Substitutions in an antibody Fv designed against a bacterial HIT domain-containing protein

The target was a bacterial HIT domain-containing protein: MSDDIFSKIAQGEIEVPLVDSNEYAVAFADINPQAPVHLLVIPKKKFLNVTELAADSTYMQAVMSLAVSAASKAGLTNGYRLVFNTGQDGGQTVPYVHCHVLGGRSLTWPPG

The starting Fv, numbered sequentially along each chain, was: VH: QITLKESGPTLVKPTQTLTLTCTVSGFSVKRFFLHWIRQPPGKALEWLGVIYIYGYQDYNAAFMSRLTITKDNSKNQVVLTMNNMDPVDTATYYCARTKSNSNTLGYWGQGTLVTVSS VL: DIQMTQSPSSLSASVGDRVTITCKASQDVGIFLAWYQQKPGKAPKLLIYDASNRATGVPDRFSGSGYGTDFTFTISSLQPEDIATYFCQQDYSDPYTFGQGTKLEIK

Folding the sequences together gives this model.
């Protein structure tokens, strides 16, 4: 829905400081962090999930390259984890695709 | 109202260490990063560095051996320390904050002129 | 480092004139180009961000355009209060770099 929080951030209706941005994506800190560093990377255009995002090579590349750049600007020199929650089983609660960047501690096995 | 104000000495001698404090109001340094920029008299602005919200710092390579940027979230302050000052470092020093939803520097302090001379 | 080259370095124009200043980046900076106004003894004031967006409170006579390496700043109708130095800045990559400035005078 166009009224979700990420749509409002992408449109400038909700003011956030950006960790980084490129032409097609923005990166900012999660207000409820689940790791010492927890960033969200979203495209400036609404896609519901990673399935839709992956069909657009321009926006997909922009989101992934920005996630890497933002991780560097957050000081995650020893590694990080990128997560797209997709659908109900993936725990997606906002209908706007977003990449989690998690780091600042050991992110142990397993991946999930 | 968003304000930034630079404070510290206006005259330092060569080889001394400069310490400048940026005190802000209307926002928290916990949520917004601060940049330091300087302008030598009659010359272009030079970006010095930034401190990110998690405390990571990034510096202009030309100055990084002499620069340290730190912050104190409780005092709402960011501090620039620059070692081994030289007369070519004479400049007006600014702290600046990004505008919301952009990396562009939208809010600037008034600046403080630091003169380096014997 | 990405070099920012402005043209012209100075110009003189009459009230009501259209003024154009250009900025060339030595590398592709996409849309990440800002324009500032600086009056003597004052801090820079942001006018244009992301190549073409006016900052809050900036009059409509100020505009920007361009992408990649070639950018243009325009004052559609020069006003007496527009006497200042104008400069561009890329915020695409560290270190952020600034143009040398264009000094604008009213004749």
């Amino acid at each position: 829905m166009s009224d979700d929080i990420f749509s409002k951030i992408a449109q400038g209706e909700i003011e956030v400081p950006l960790v980084d941005s490129n032409e097609y994506a923005v990166a900012f800190a999660d207000i409820n962090p689940q790791a010492p560093v927890h960033l969200l990377v979203i495209p400036k255009k609404k896609f519901l999930n990673v399935t839709e995002l992956a069909a657009d090579s321009t926006y997909m590349q922009a989101v992934m390259s920005l996630a890497v750049s933002a991780a560097s600007k957050a000081g995650l020199t020893n590694g990080y984890r990128l997560v797209f929650n997709t659908g109900q089983d993936g725990g997606q609660t906002v209908p706007y695709v977003h990449c989690h960047v998690l780091g600042g501690r050991s992110l142990t096995w397993p991946p999930g | 109202q968003i304000t930034l104000k630079e404070s510290g000495p206006t005259l330092v001698k060569p080889t001394q260490t400069l310490t400048l404090t940026c005190t802000v109001s209307g926002f928290s340094v916990k949520r917004f990063f601060l940049h330091w920029i300087r302008q030598p008299p009659g010359k272009a602005l030079e970006w010095l560095g930034v401190i990110y919200i998690y405390g990571y710092q990034d510096y202009n390579a030309a100055f990084m051996s002499r620069l340290t940027i730190t912050k104190d979230n409780s005092k709402n302050q960011v501090v620039l320390t620059m070692n081994n000052m030289d007369p070519v470092d004479t400049a007006t020093y600014y702290c600046a904050r990004t505008k919301s939803n952009s990396n562009t520097l939208g809010y600037w302090g008034q600046g403080t002129l630091v003169t380096v001379s014997s | 480092d990405i070099q920012m080259t402005q043209s012209p370095s100075s110009l003189s124009a009459s009230v009501g004139d259209r003024v154009t200043i250009t900025c060339k980046a030595s590398q592709d900076v996409g849309i990440f180009l800002a324009w500032y106004q600086q009056k003597p003894g004052k801090a820079p004031k942001l006018l244009i961000y992301d190549a073409s967006n006016r900052a809050t409170g900036v009059p409509d006579r100020f505009s920007g355009s361009g992408y990649g390496t070639d950018f243009t700043f325009t004052i559609s109708s020069l006003q007496p209060e527009d006497i200042a130095t104008y400069f561009c800045q890329q915020d695409y990559s560290d270190p952020y770099t600034f143009g040398q400035g264009t000094k604008l005078e009213i004749k």

All structures and all gains or losses in binding were computed predictions, and none was checked by experiment.

The first candidate, light F32->W, was predicted to bind far worse than the starting design, which served as the parent sequence. This CDR-L1 phenylalanine had rested against target S21, N22 and E23, where a strand runs into a loop. No reliable complex was obtained with tryptophan, so its contacts were unknown, but the larger ring may have been too bulky for that surface.

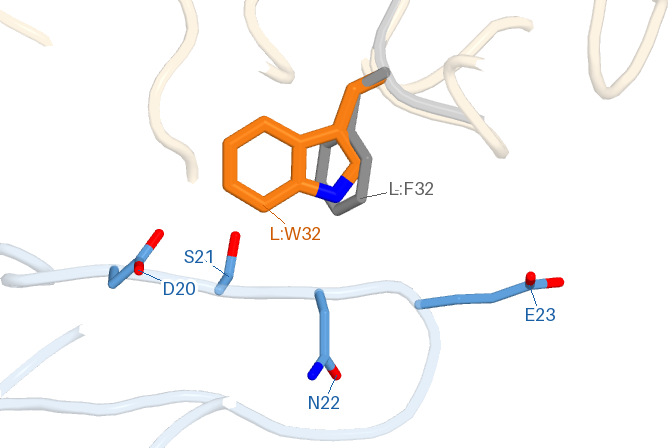
Light F32->W overlaid on the parent pose near target D20, S21, N22 and E23, with the old side chain gray, the new one orange and target residues blue. Each close-up shows one of several predicted models, with close polar atoms joined by dashes; some don't hold up in repeat predictions, and the text doesn't count them.

Heavy Y54->I also gave much worse predicted binding. In the parent sequence, this CDR-H2 tyrosine lay on the hydrophobic strand residues V37 and L39 of the target. The candidate could not be placed with confidence, suggesting that hydrophobicity was insufficient without the reach and flat face of the ring.

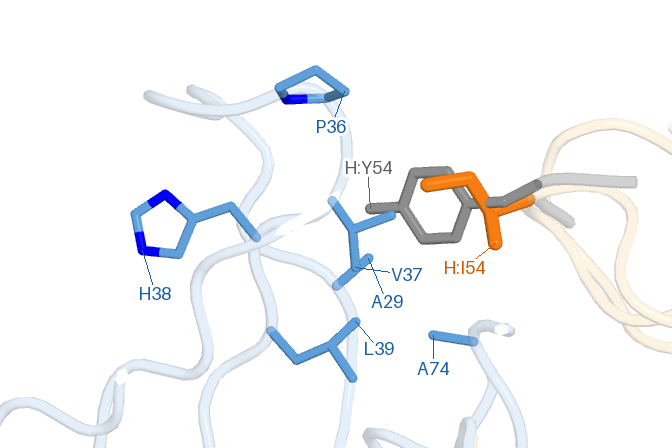
Heavy Y54->I overlaid on the parent pose near target V37, L39 and A74.

With heavy S102->M, in CDR-H3, the Fv was expected to bind far worse. The serine had only grazed target L18, and the methionine form had no dependable pose. So slight a contact did not explain the loss, although a long side chain may have lacked room there.

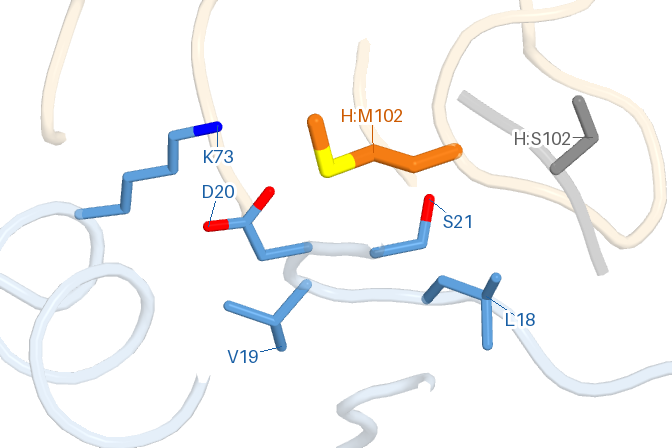
Heavy S102->M beside target L18, V19, D20, S21 and K73.

Modelled binding fell sharply with heavy F32->I. The CDR-H1 phenylalanine had lain against target P17, and no convincing arrangement emerged without it. Aromatic faces pair well with proline rings, an interaction that a branched aliphatic side chain probably could not reproduce.

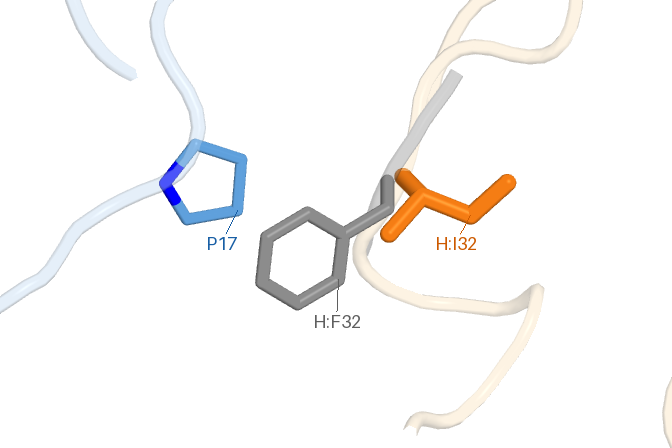
Heavy F32->I beside target P17.

Heavy Y52->F was predicted to bind much worse than the parent sequence. This CDR-H2 tyrosine had contacted K73 on a target helix, whereas the phenylalanine form could not be positioned reliably. Only the hydroxyl had been removed, which implied that it mattered, perhaps by suiting the polar surroundings of the lysine. No hydrogen bond in the parent model supported that reading, however.

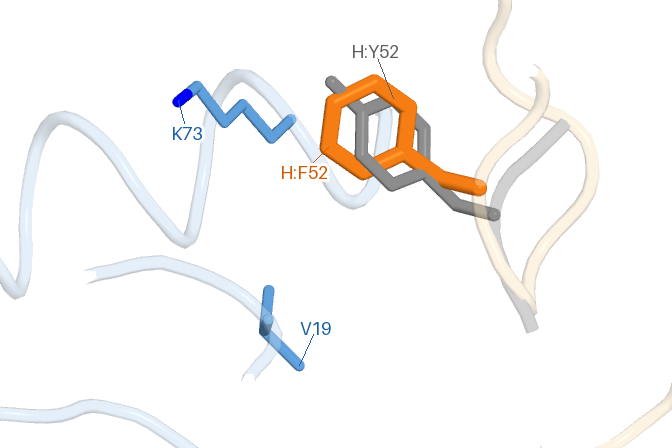
Heavy Y52->F beside target V19 and K73.

The CDR-H3 pair heavy S100->I/N101->F made computed binding far worse. Heavy S100 had touched and hydrogen-bonded to target E15. Heavy N101 had hydrogen-bonded to the backbone of target I9, I14 and V16, and its own backbone had paired with that of V16. Nonpolar side chains cannot form such bonds, a plausible reason why no clear pose was found, though the two effects could not be separated.

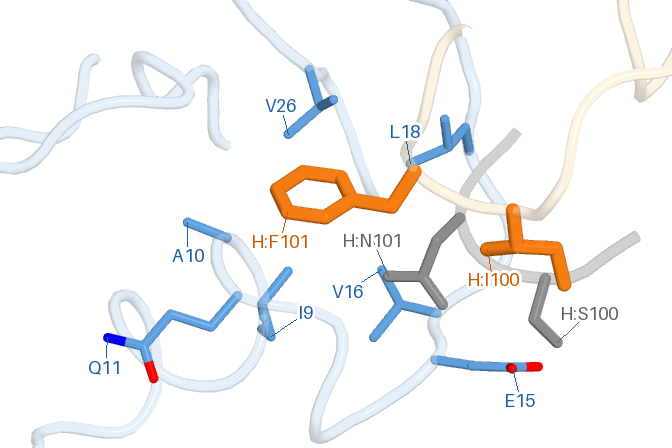
Heavy S100->I/N101->F near target I9, E15, V16 and L18.

A candidate carrying heavy F32->L/Y54->D was likewise predicted to bind far worse. It lacked both the ring that had covered target P17 and the one that had covered V37 and L39, and its placement was uncertain. A carboxylate would probably be costly beside hydrophobic residues, but either substitution could have caused the loss.

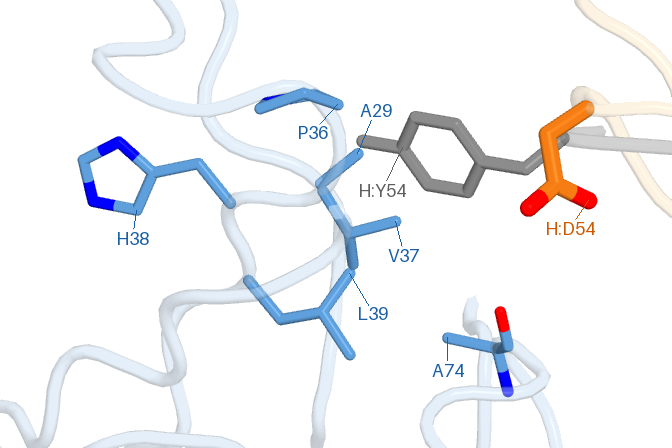
Heavy Y54->D overlaid on the parent pose near target V37, L39 and A74.

On its own, heavy S100->D caused a large drop in predicted binding. The serine had hydrogen-bonded to target E15, while aspartate would bring a negative charge to that glutamate and ordinarily has no side-chain hydrogen to donate. Repulsion was a reasonable inference, although there was no trustworthy structure in which to examine it.

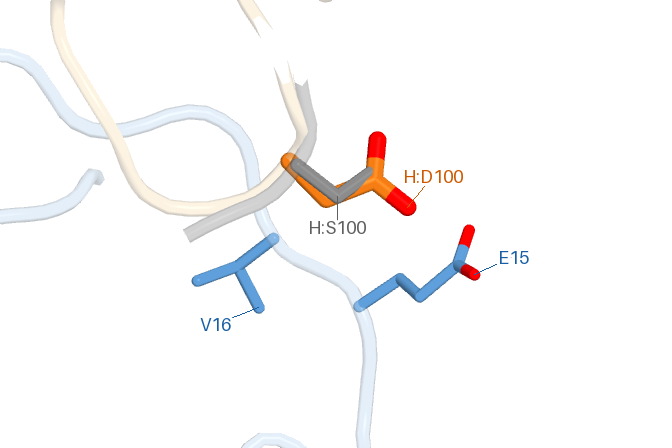
Heavy S100->D overlaid on the parent pose near target E15 and V16.

Heavy Y52->D/Y56->D was expected to bind much worse. Both CDR-H2 tyrosines had leaned on target K73, with heavy Y56 extending across A74 and G75 at the end of the helix. The candidate had no well-defined binding mode. Any attraction between the aspartates and the lysine apparently failed to make up for the lost packing.

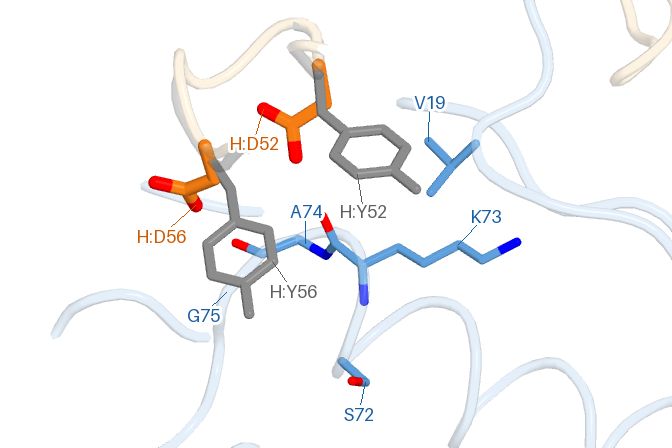
Heavy Y52->D/Y56->D overlaid on the parent pose near target V19, K73, A74 and G75.

Heavy F32->Y/Y56->V was predicted to bind far better, and it became the parent sequence. Heavy Y32 kept an aromatic ring on target P17. The smaller heavy V56 retained target K73 but gave up A74 and G75, while heavy Y54 gained contact with A74 and heavy F33 lost its packing on target L18. Valine may have left room for heavy Y54 to settle against the helix, and the added hydroxyl may have suited heavy position 32. Neither substitution was tested alone, so the gain belonged to the pair.

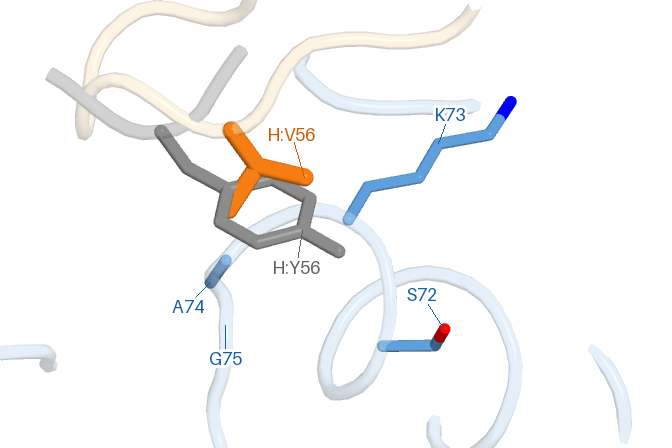
Heavy Y56->V beside target S72, K73, A74 and G75.

Against this new parent sequence, heavy Y52->Q gave far worse modelled binding. The tyrosine had still been resting on target K73, and the contacts of the glutamine could not be established. Together with the phenylalanine result, this suggested that neither a polar group nor a ring was enough by itself.

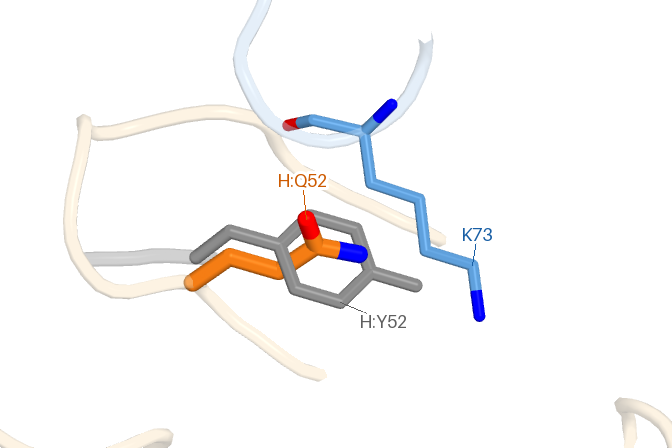
Heavy Y52->Q beside target K73.

Predicted binding was also much worse for heavy Y52->I/light F32->H. The original residues had met target K73 and target N22 and E23, respectively, and no credible complex was modelled after the exchange. Losing the tyrosine could have sufficed, given the earlier results at that position, so the effect of the smaller, more polar histidine remained open.

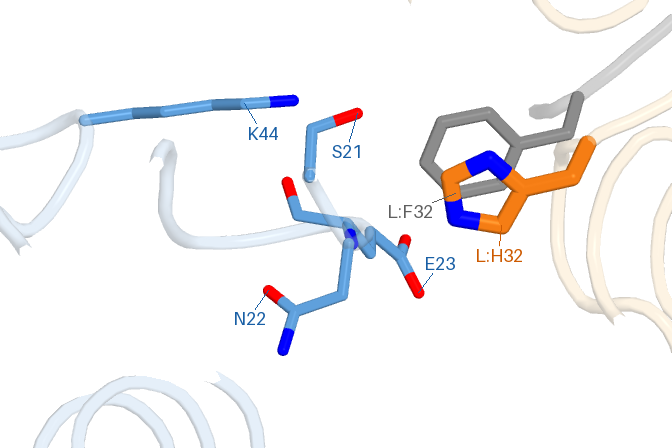
Light F32->H beside target S21, N22, E23 and K44.

Heavy N101->I was predicted to bind worse. The asparagine had touched target E15 and bonded to the backbone of I9, I14 and V16, whereas isoleucine used its own backbone to bond to target S21. Elsewhere, heavy Y32 reached target V16, heavy R97 formed a salt bridge with target E15, and heavy N103 bonded to the backbone of target S21. Light Y67 lost its hydrogen bond and packing with target E23. The rearranged interface appeared not to compensate for the asparagine's hold on the target main chain.

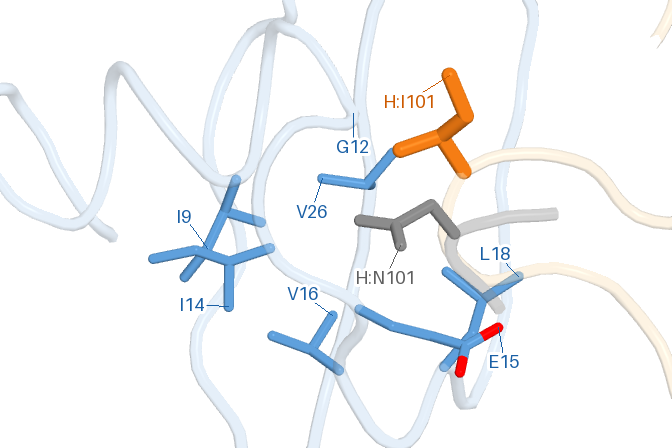
Heavy N101->I near target I9, I14, E15 and V16.

A steep loss in computed binding followed heavy Y52->A. Alanine removed nearly all of the side chain that had lain along target K73, and the Fv could no longer be located reliably. This fitted the inference that the whole phenolic group was needed.

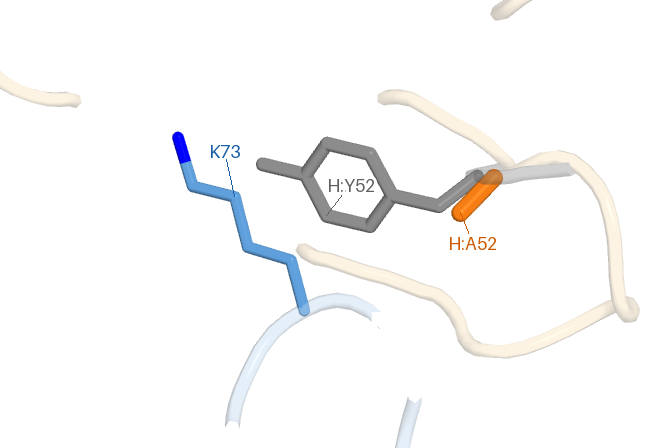
Heavy Y52->A overlaid on the parent pose near target K73.

The combination heavy Y54->R/N101->F was expected to bind far worse. It put a charge where tyrosine had covered target V37, L39 and A74, and a bulky nonpolar ring where asparagine had bonded to the target backbone. Both were plausible liabilities, but the pose was unresolved and their shares were unknown.

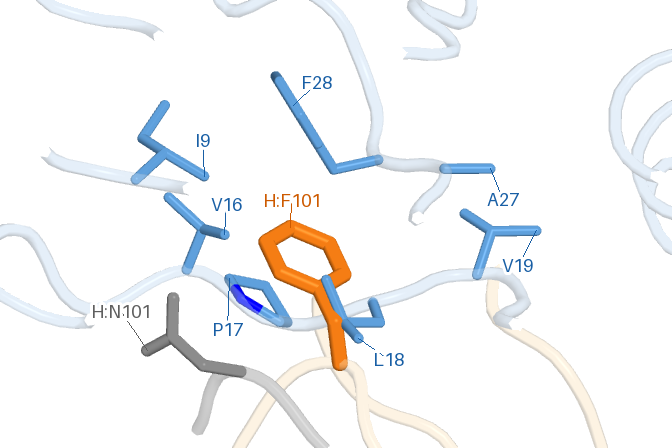
Heavy N101->F overlaid on the parent pose near target I9, V16, P17 and L18.

With heavy F33->E, the Fv was predicted to bind far better, and this substitution joined heavy Y32 and V56 in the parent sequence. The CDR-H1 phenylalanine had packed against target V19, while glutamate only brushed L18 and V19. Heavy N103 meanwhile gained packing on target D20 and a hydrogen bond to the backbone of S21. The glutamate's own contacts did not explain the improvement, and it formed no salt bridge with the target. Removing the ring may have let CDR-H3 sit closer to the target strand.

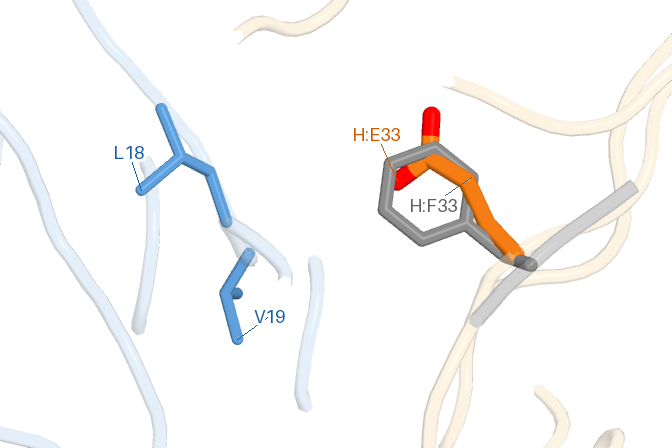
Heavy F33->E beside target L18 and V19.

Heavy Q57->A/light I31->F bound much worse than the updated parent sequence in the prediction. Heavy Q57, in CDR-H2, had made no persistent contact, and light I31, in CDR-L1, had only skimmed target E23 and K44. These marginal contacts offered little explanation, and the candidate's placement was doubtful. Crowding by the new ring or an altered loop shape was possible.

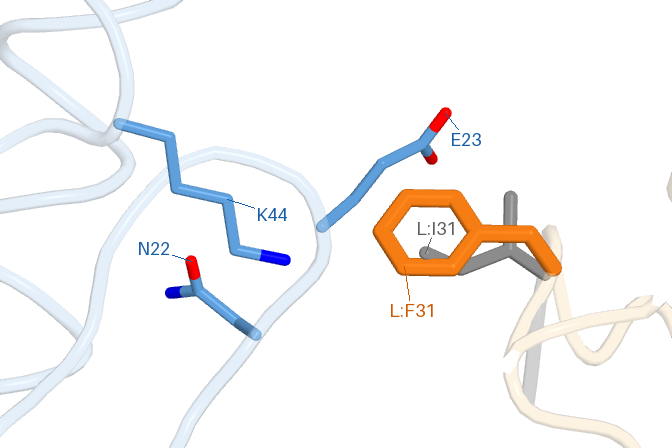
Light I31->F overlaid on the parent pose near target N22, E23 and K44.

For heavy S100->D/light G30->S, modelled binding was again far worse. Heavy S100 had sat against target E15, while light G30 in CDR-L1 had no consistent partner. No secure pose was obtained, but the earlier result for the aspartate alone made repulsion from target E15 a likely contributor. The effect of the light-chain serine could not be judged.

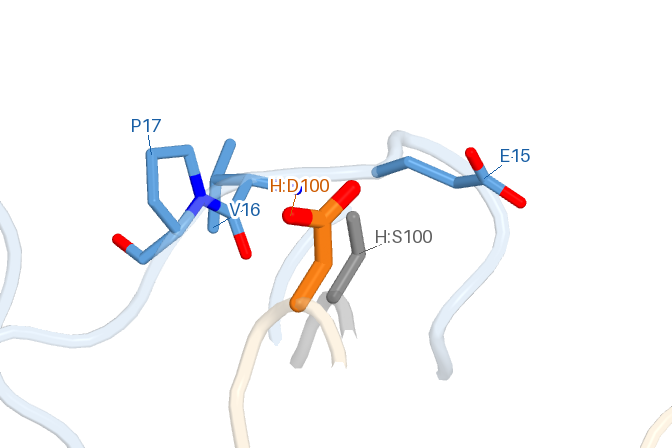
Heavy S100->D overlaid on the parent pose near target E15, V16 and P17.

The best design overall carried heavy F32->Y/F33->E/Y56->V. It had a confidently modelled interface and was predicted to bind far better than the starting Fv. Its sequence was: VH: QITLKESGPTLVKPTQTLTLTCTVSGFSVKRYELHWIRQPPGKALEWLGVIYIYGVQDYNAAFMSRLTITKDNSKNQVVLTMNNMDPVDTATYYCARTKSNSNTLGYWGQGTLVTVSS VL: DIQMTQSPSSLSASVGDRVTITCKASQDVGIFLAWYQQKPGKAPKLLIYDASNRATGVPDRFSGSGYGTDFTFTISSLQPEDIATYFCQQDYSDPYTFGQGTKLEIK

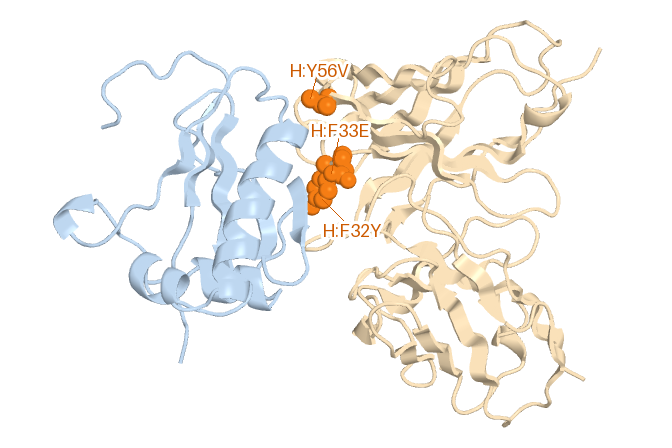
The whole final complex, with the target pale blue, the binder pale orange and the side chains that differ from the start as orange spheres.

Taken together, the predictions favored a binder that met the target's loop and adjoining strand with compact, neutral, polar CDR-H3 residues. Heavy N101 bonded to the backbone of target I9, I14 and V16, heavy S100 lay against target E15, and heavy N103 engaged target D20 and S21. Aromatic residues carried much of the surrounding interface. The preferred arrangement had a ring at heavy 32 on target P17, accompanied by heavy R31, with tyrosine specifically at heavy 52 on target K73 and heavy Y54 across target V37, L39 and A74. Light F32 covered target N22 and E23, and the framework residue light Y67 hydrogen-bonded to E23. Heavy R31, heavy N103 and light Y67 were never varied, so their roles rested on modelled contacts alone.

Rings were not favored everywhere, since glutamate was preferred to phenylalanine at heavy 33, and valine at heavy 56 did well when paired with heavy Y32. The predictions argued against an acidic residue facing target E15, large hydrophobic side chains at heavy 101 or 102, tryptophan at light 32, and loss of the rings at heavy 32, 52 or 54.